An asparagine near the end of a bacterial glyoxalase chain, flanked by an aspartate and a phenylalanine, offered a designed nanobody hydrogen bonds, charge and nonpolar surface within one short stretch. All structures and binding effects described here were computed, and none was measured.

Target glyoxalase: MNSKVRPNLINLINSNTSDIERFQNEVLRPIIKMQNNLLVAFFKNYIKNNKIKFNTLKAEVQENKINTILTKDINFKNILIGSIIGHLEENEIEIYFKYKTEINKRIIQIIKQRLHDNFIIHDEAS

Starting nanobody: QVQLVETGGGLVQPGGSLRLSCTASGFTVSFSAMTWYRQAPGKQRELVAVISAFEGRTNYTDSVRGRFTISRDNTKNMVYLQMNSLKPEDTAVYYCNVRFEGSWGQGTQVTVSS

A model of the two together, with the target as the first chain:
Amino acid sequence: MNSKVRPNLINLINSNTSDIERFQNEVLRPIIKMQNNLLVAFFKNYIKNNKIKFNTLKAEVQENKINTILTKDINFKNILIGSIIGHLEENEIEIYFKYKTEINKRIIQIIKQRLHDNFIIHDEAS
Amino acid sequence: QVQLVETGGGLVQPGGSLRLSCTASGFTVSFSAMTWYRQAPGKQRELVAVISAFEGRTNYTDSVRGRFTISRDNTKNMVYLQMNSLKPEDTAVYYCNVRFEGSWGQGTQVTVSS
Repeated sequence: MNSKVRPNLINLINSNTSDIERFQNEVLRPIIKMQNNLLVAFFKNYIKNNKIKFNTLKAEVQENKINTILTKDINFKNILIGSIIGHLEENEIEIYFKYKTEINKRIIQIIKQRLHDNFIIHDEAS
Repeated sequence: QVQLVETGGGLVQPGGSLRLSCTASGFTVSFSAMTWYRQAPGKQRELVAVISAFEGRTNYTDSVRGRFTISRDNTKNMVYLQMNSLKPEDTAVYYCNVRFEGSWGQGTQVTVSS
């Protein structure tokens, strides 16, 4: 990789999708994987404290419930985001501030999938 | 570092039972979906059973439904596969794994024959 290629840097500043996907894969996904047990525990505690009978729901309803919680409960969403961005290094923080809205969206998308994968088992094994 | 060790395989007659054990180290089994796979000679590895994090919803491939039961003991950090009414077609090496794909262990051989 050549870090001095100016057209790539200009594209990073202006259009940035490829470089945000690199940040997602090289920074966000490793941190979110590292935080798996914390994220899963936060969700279990959330459904317990809100008296959601999550395990009695059909898998499709469970999926919708996770998505709704992480979309509508701003306080809970911000706690989860905070647990990820608290692990960013100084040079990563500058990237986060520049692209905060898109990075937060990707953090939540990855967390949603991780919670789906750990809590939801469809009735078909195949 | 995640390590999974399978034990409990053996030779059994058709209709018999075995209980496989998966000992986990380097992570806590209750926080992840856990799976059993099997691989028969000349075939690809196939999913057998899955158990979700914490309260343990389960699912099974059709050929073992009603005969196999996956379970988890959080105090021992272990996952089990109870196999009843075994058939020759269940002959395979059985592996446990984290649903997000970890390293594969050596597995444990189950052989069902007269």

With each chain numbered sequentially, rather than by an antibody scheme, that asparagine was Asn118. The nanobody's first binding loop, CDR1, met it and the target helix bearing Asn36 and Val40. CDR2 lay along target Phe119 and Ile121, and CDR3 reached target Asp117. This design began as the current lead.

The N59Y mutant looked, in prediction, like a far worse binder than the current lead. In CDR2, Asn59 had hydrogen-bonded to the backbone of target His122, Asp123 and Glu124. The mutant could not be placed reliably, but a bulky ring probably could not reproduce the bonds of a compact amide.

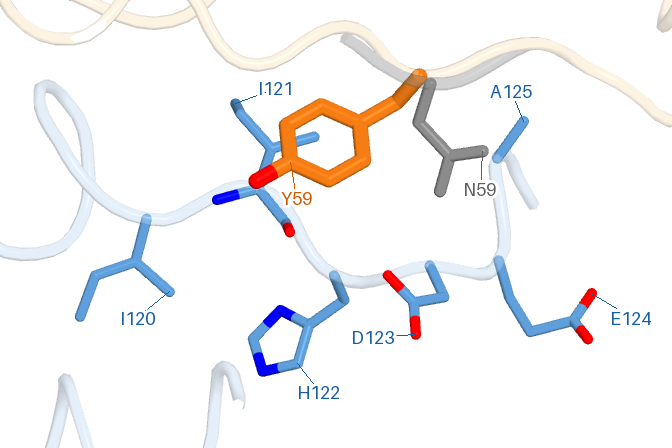
N59Y overlaid on the earlier pose, with the old side chain gray, the new one orange and target Ile120 through Ala125 blue. Here and below, any dashes link polar atoms that lie close in one sampled model; only those that persist from model to model count as bonds in the text.

When R99I was modeled, the complex was greatly destabilized. Arg99 of CDR3 had hydrogen-bonded to the backbone of target Asp117 and Ile120. Isoleucine has neither arginine's reach nor its side-chain donors, which may explain why no dependable binding arrangement emerged.

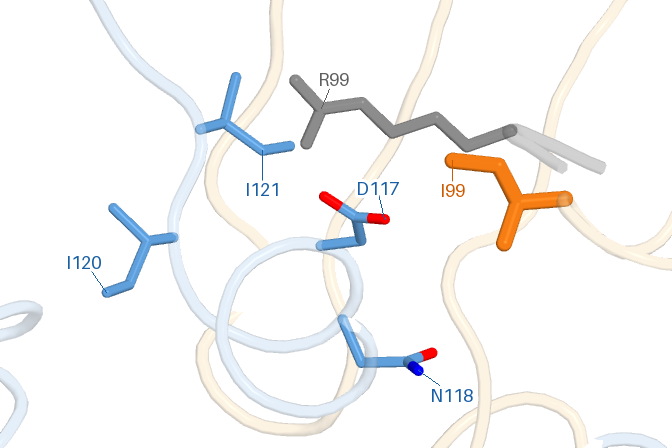
R99I beside target Asp117, Asn118, Ile120 and Ile121.

For the binder carrying A33S, predicted association was strongly disfavored relative to the current lead. Ala33 of CDR1 had rested against target Asn118 and bonded to it through the binder's backbone. The mutant's placement was uncertain, though the added hydroxyl may have been hard to accommodate at such close quarters.

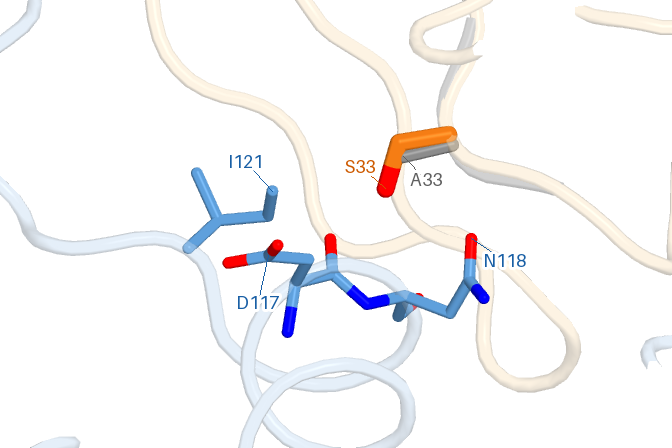
A33S overlaid on the earlier pose, near target Asp117, Asn118 and Ile121.

Under V50Y, computed affinity fell steeply. Val50 of CDR2 had made a nonpolar contact with target Ile121, one branched side chain against another. Tyrosine was plausibly too large for that space, although the mutant yielded no trustworthy structure in which to check.

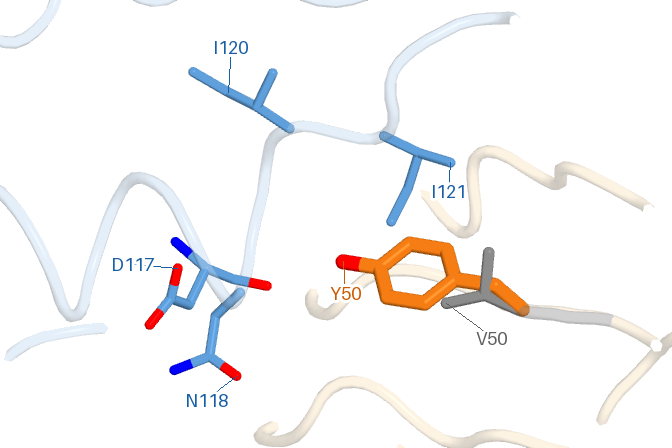
V50Y overlaid on the earlier pose, near target Asn118, Ile120 and Ile121.

The F54E form was predicted to grip the target less tightly. The binder's Phe54, in CDR2, had lain against target Val40, Lys44 and Phe119. Glutamate might in principle have paired with the lysine, but no settled pose appeared. Putting a charge against a largely nonpolar patch probably cost more than it returned.

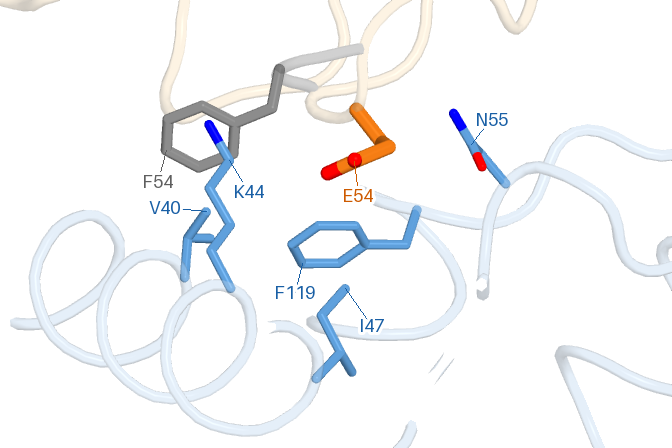
F54E among target Val40, Lys44, Ile47, Asn55 and Phe119.

For F31L, computed binding showed a large loss relative to the current lead. Phe31 of CDR1 had covered target Asn37, Val40 and Ala41 while its backbone bonded to Asn36. Leucine preserved the hydrophobic character yet left the binder without a clear position, suggesting that this helix face needed the breadth of a flat ring.

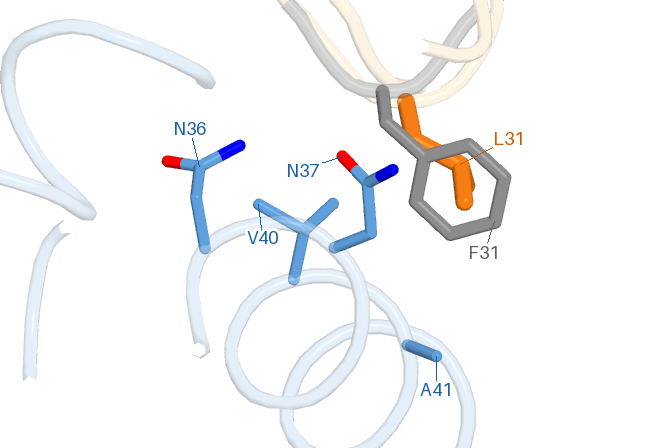
F31L against target Asn36, Asn37, Val40 and Ala41.

The F54I mutant looked like a better binder in the model, and it became the current lead. Ile54 kept the contact with target Phe119 but exchanged Val40 and Lys44 for the target's own Phe54 and Asn55. Elsewhere, binder Ser52 gained hydrogen bonds to the backbone of target Asn118 and Phe119, and the backbone of binder Ser30 gained one to target Lys44, while binder Arg57 ceased to rest on target Ile121. A smaller side chain that remained nonpolar may have let CDR2 settle more closely.

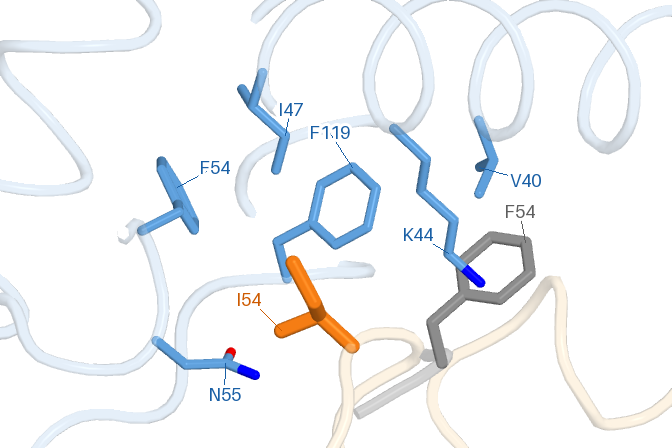
F54I among target Val40, Lys44, Phe54, Asn55 and Phe119.

When E101Q was modeled on this new lead, the complex was severely destabilized. Glu101 of CDR3 had formed a salt bridge with target Lys33. Glutamine is similar in size but neutral, so the missing charge was the likeliest cause, although the mutant's contacts could not be assigned.

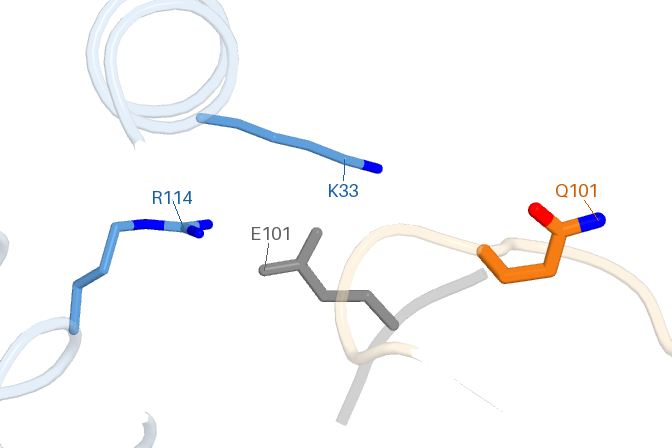
E101Q overlaid on the earlier pose, near target Lys33 and Arg114.

For the binder carrying A33S, this time alongside F54I, predicted association was disfavored relative to the current lead. Ser33 retained both the backbone hydrogen bond and the packing that alanine had made with target Asn118. The contacts therefore did not explain the loss, though partly burying a hydroxyl could have carried a cost.

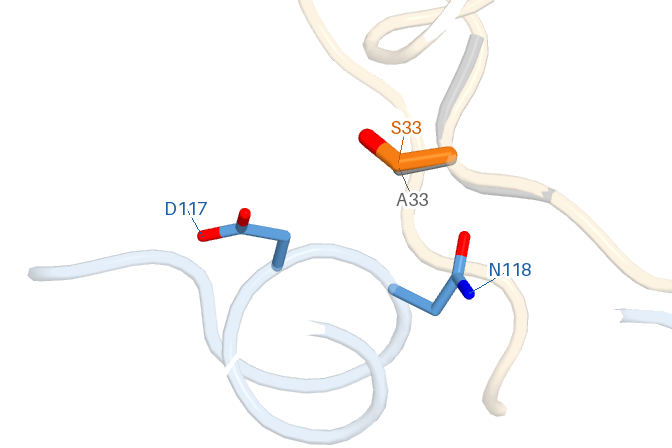
A33S beside target Asp117 and Asn118.

Under I51Y, expected affinity went down. Ile51 of CDR2 had only grazed target Ile121, and tyrosine did no more. With nothing at the interface to account for the decline, the cause may have lain in how this position supported its own loop.

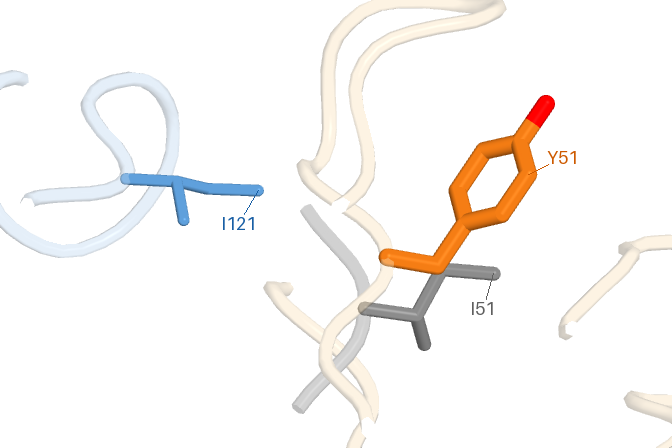
I51Y near target Ile121.

The R57K form was computed to hold the target less tightly. In the current lead, Arg57 of CDR2 hydrogen-bonded to the backbone of both target Asn55 and Leu57. Lysine kept the Leu57 bond and leaned on target Ile121, but lost Asn55. Since the charge was unchanged, arginine's advantage probably came from its forked head, which can span separate backbone carbonyls.

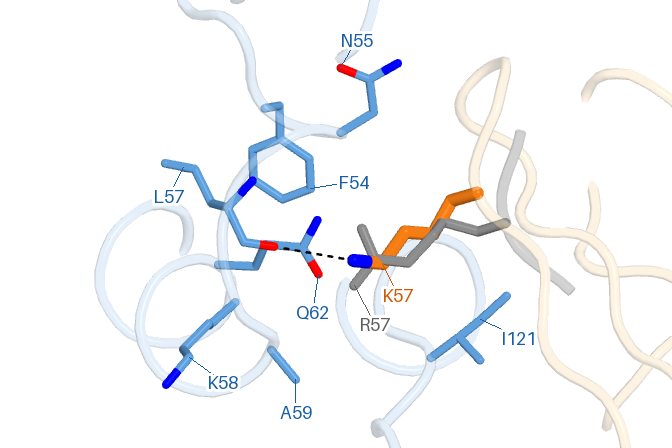
R57K with target Asn55, Leu57, Gln62 and Ile121.

For E101Y, the predicted result was a heavy loss of binding. The swap removed the carboxylate that had paired with target Lys33, and no credible pose remained. An aromatic ring had now fared as poorly as a neutral amide, strengthening the inference that this position needed negative charge.

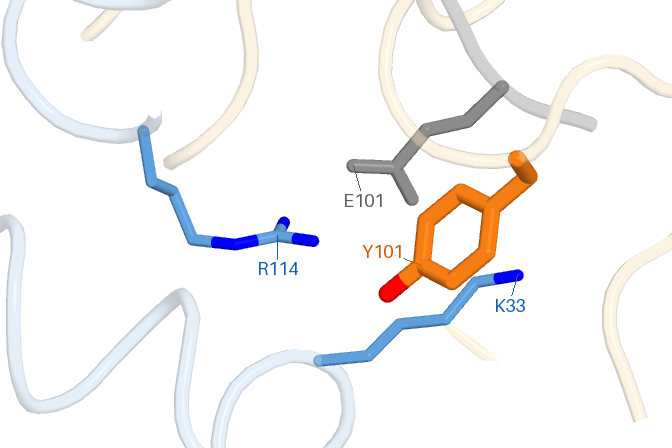
E101Y near target Lys33 and Arg114.

The F100G mutant appeared, by computation, to be a better binder, and the swap joined F54I in the current lead. Phe100 of CDR3 had pressed against target Asp117, whereas glycine made no lasting contact. Binder Arg57 meanwhile gained a hydrogen bond to target Gln62 and recovered its contact with Ile121. A phenyl ring is an indifferent partner for a carboxylate, and removing it may have eased the fit elsewhere.

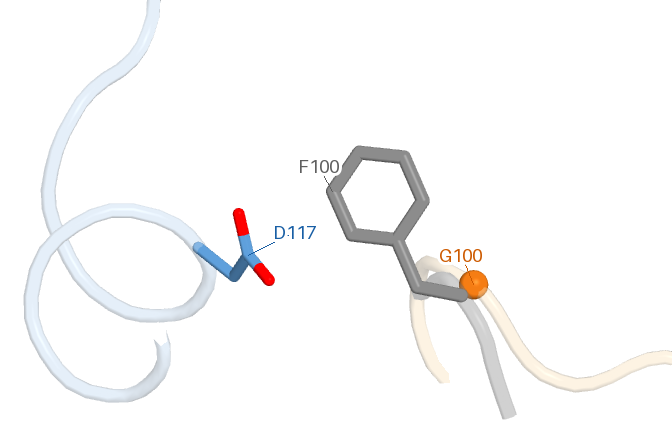
F100G beside target Asp117.

When A33L was modeled, the complex was sharply destabilized and had no well-defined arrangement. Leucine put a branched side chain where the binder's alanine had fitted only a methyl group against target Asn118. Taken with the serine results, this suggested very little spare room.

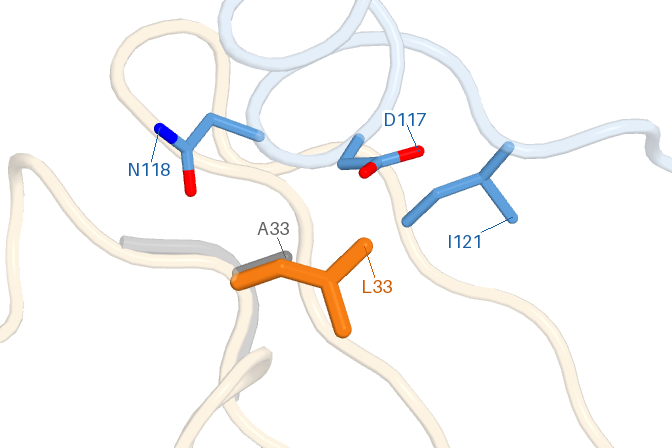
A33L overlaid on the earlier pose, near target Asp117, Asn118 and Ile121.

For the binder carrying R99Y, modeled association was heavily disfavored. Tyr99 lay against target Arg114, Asp117 and Asn118 and hydrogen-bonded to Asp117, but arginine's bonds to the backbone of Asp117 and Ile120 were gone. Binder Ser32 gained a bond to target Asn36, and the backbone of binder Gly100 one to target Lys33, while binder Arg57 left target Ile121. The new contacts apparently could not replace arginine's hold on the backbone, consistent with the isoleucine result.

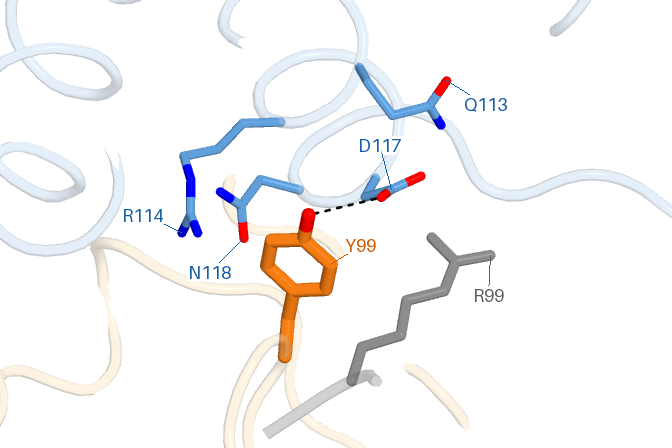
R99Y with the old binder overlaid on the new pose, near target Gln113, Arg114, Asp117 and Asn118.

Under S30L, predicted affinity dropped a long way. Ser30 of CDR1 had bonded to target Lys44 through its backbone, which leucine could in principle also do. That contact alone thus left the loss unexplained, and the mutant gave no reliable geometry to inspect.

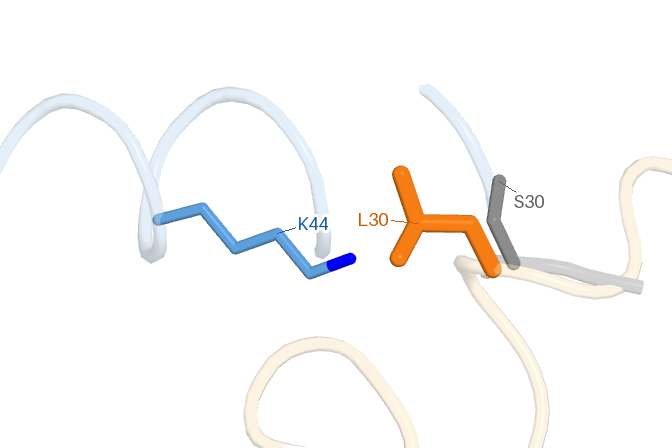
S30L overlaid on the earlier pose, near target Lys44.

The S32Y form was predicted to grip the target more tightly, and it became the current lead. Ser32 of CDR1 had merely brushed target Asn36 and Asn118, whereas tyrosine settled against Asn36. The backbone bond from binder Ser30 to target Lys44 was lost, as was the contact of binder Phe31 with target Ala41. The broad ring presumably added enough contact at an underused position to outweigh both.

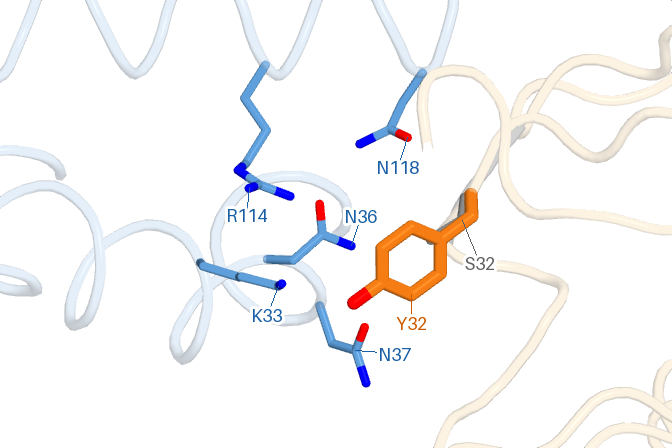
S32Y among target Lys33, Asn36, Asn37, Arg114 and Asn118.

The best design overall combined F54I, F100G and S32Y. It was predicted to bind far better than the starting nanobody, although its interface was modeled with only moderate confidence.

Final nanobody: QVQLVETGGGLVQPGGSLRLSCTASGFTVSFYAMTWYRQAPGKQRELVAVISAIEGRTNYTDSVRGRFTISRDNTKNMVYLQMNSLKPEDTAVYYCNVRGEGSWGQGTQVTVSS

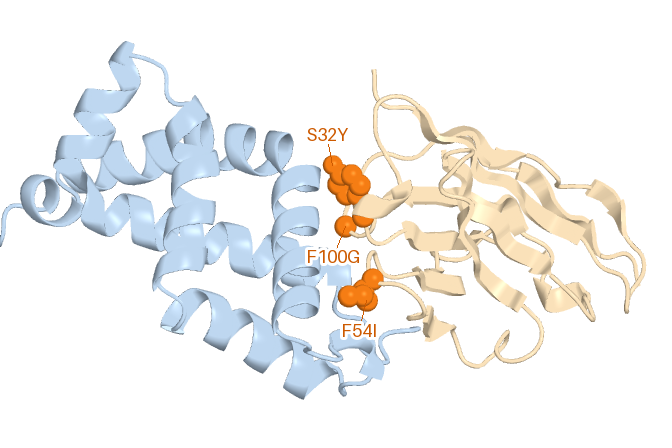
The final complex, with the target pale blue, the binder pale orange and the side chains changed from the start as orange spheres.

The predictions favored a binder that met this target's exposed backbone with well-shaped hydrogen-bonding groups: Arg99 for target Asp117 and Ile120, Arg57 for Asn55 and Leu57, and Asn59 for His122, supported by Ser52, which was never varied. They also favored a negative charge at binder position 101, opposite target Lys33. Packing called for a particular size at each binder position: alanine at 33 against target Asn118, valine at 50 against Ile121, isoleucine at 54 against the target's Phe54 and Phe119, and aromatic rings at 31 and 32 along the Asn36 helix. At binder position 100, beside target Asp117, glycine was preferred to phenylalanine. The changes to avoid in the binder, by the same predictions, were extra bulk at 30, 33, 50, 51 or 59, an acid at 54, a neutral residue at 101, loss of the ring at 31, and replacement of either backbone-binding arginine.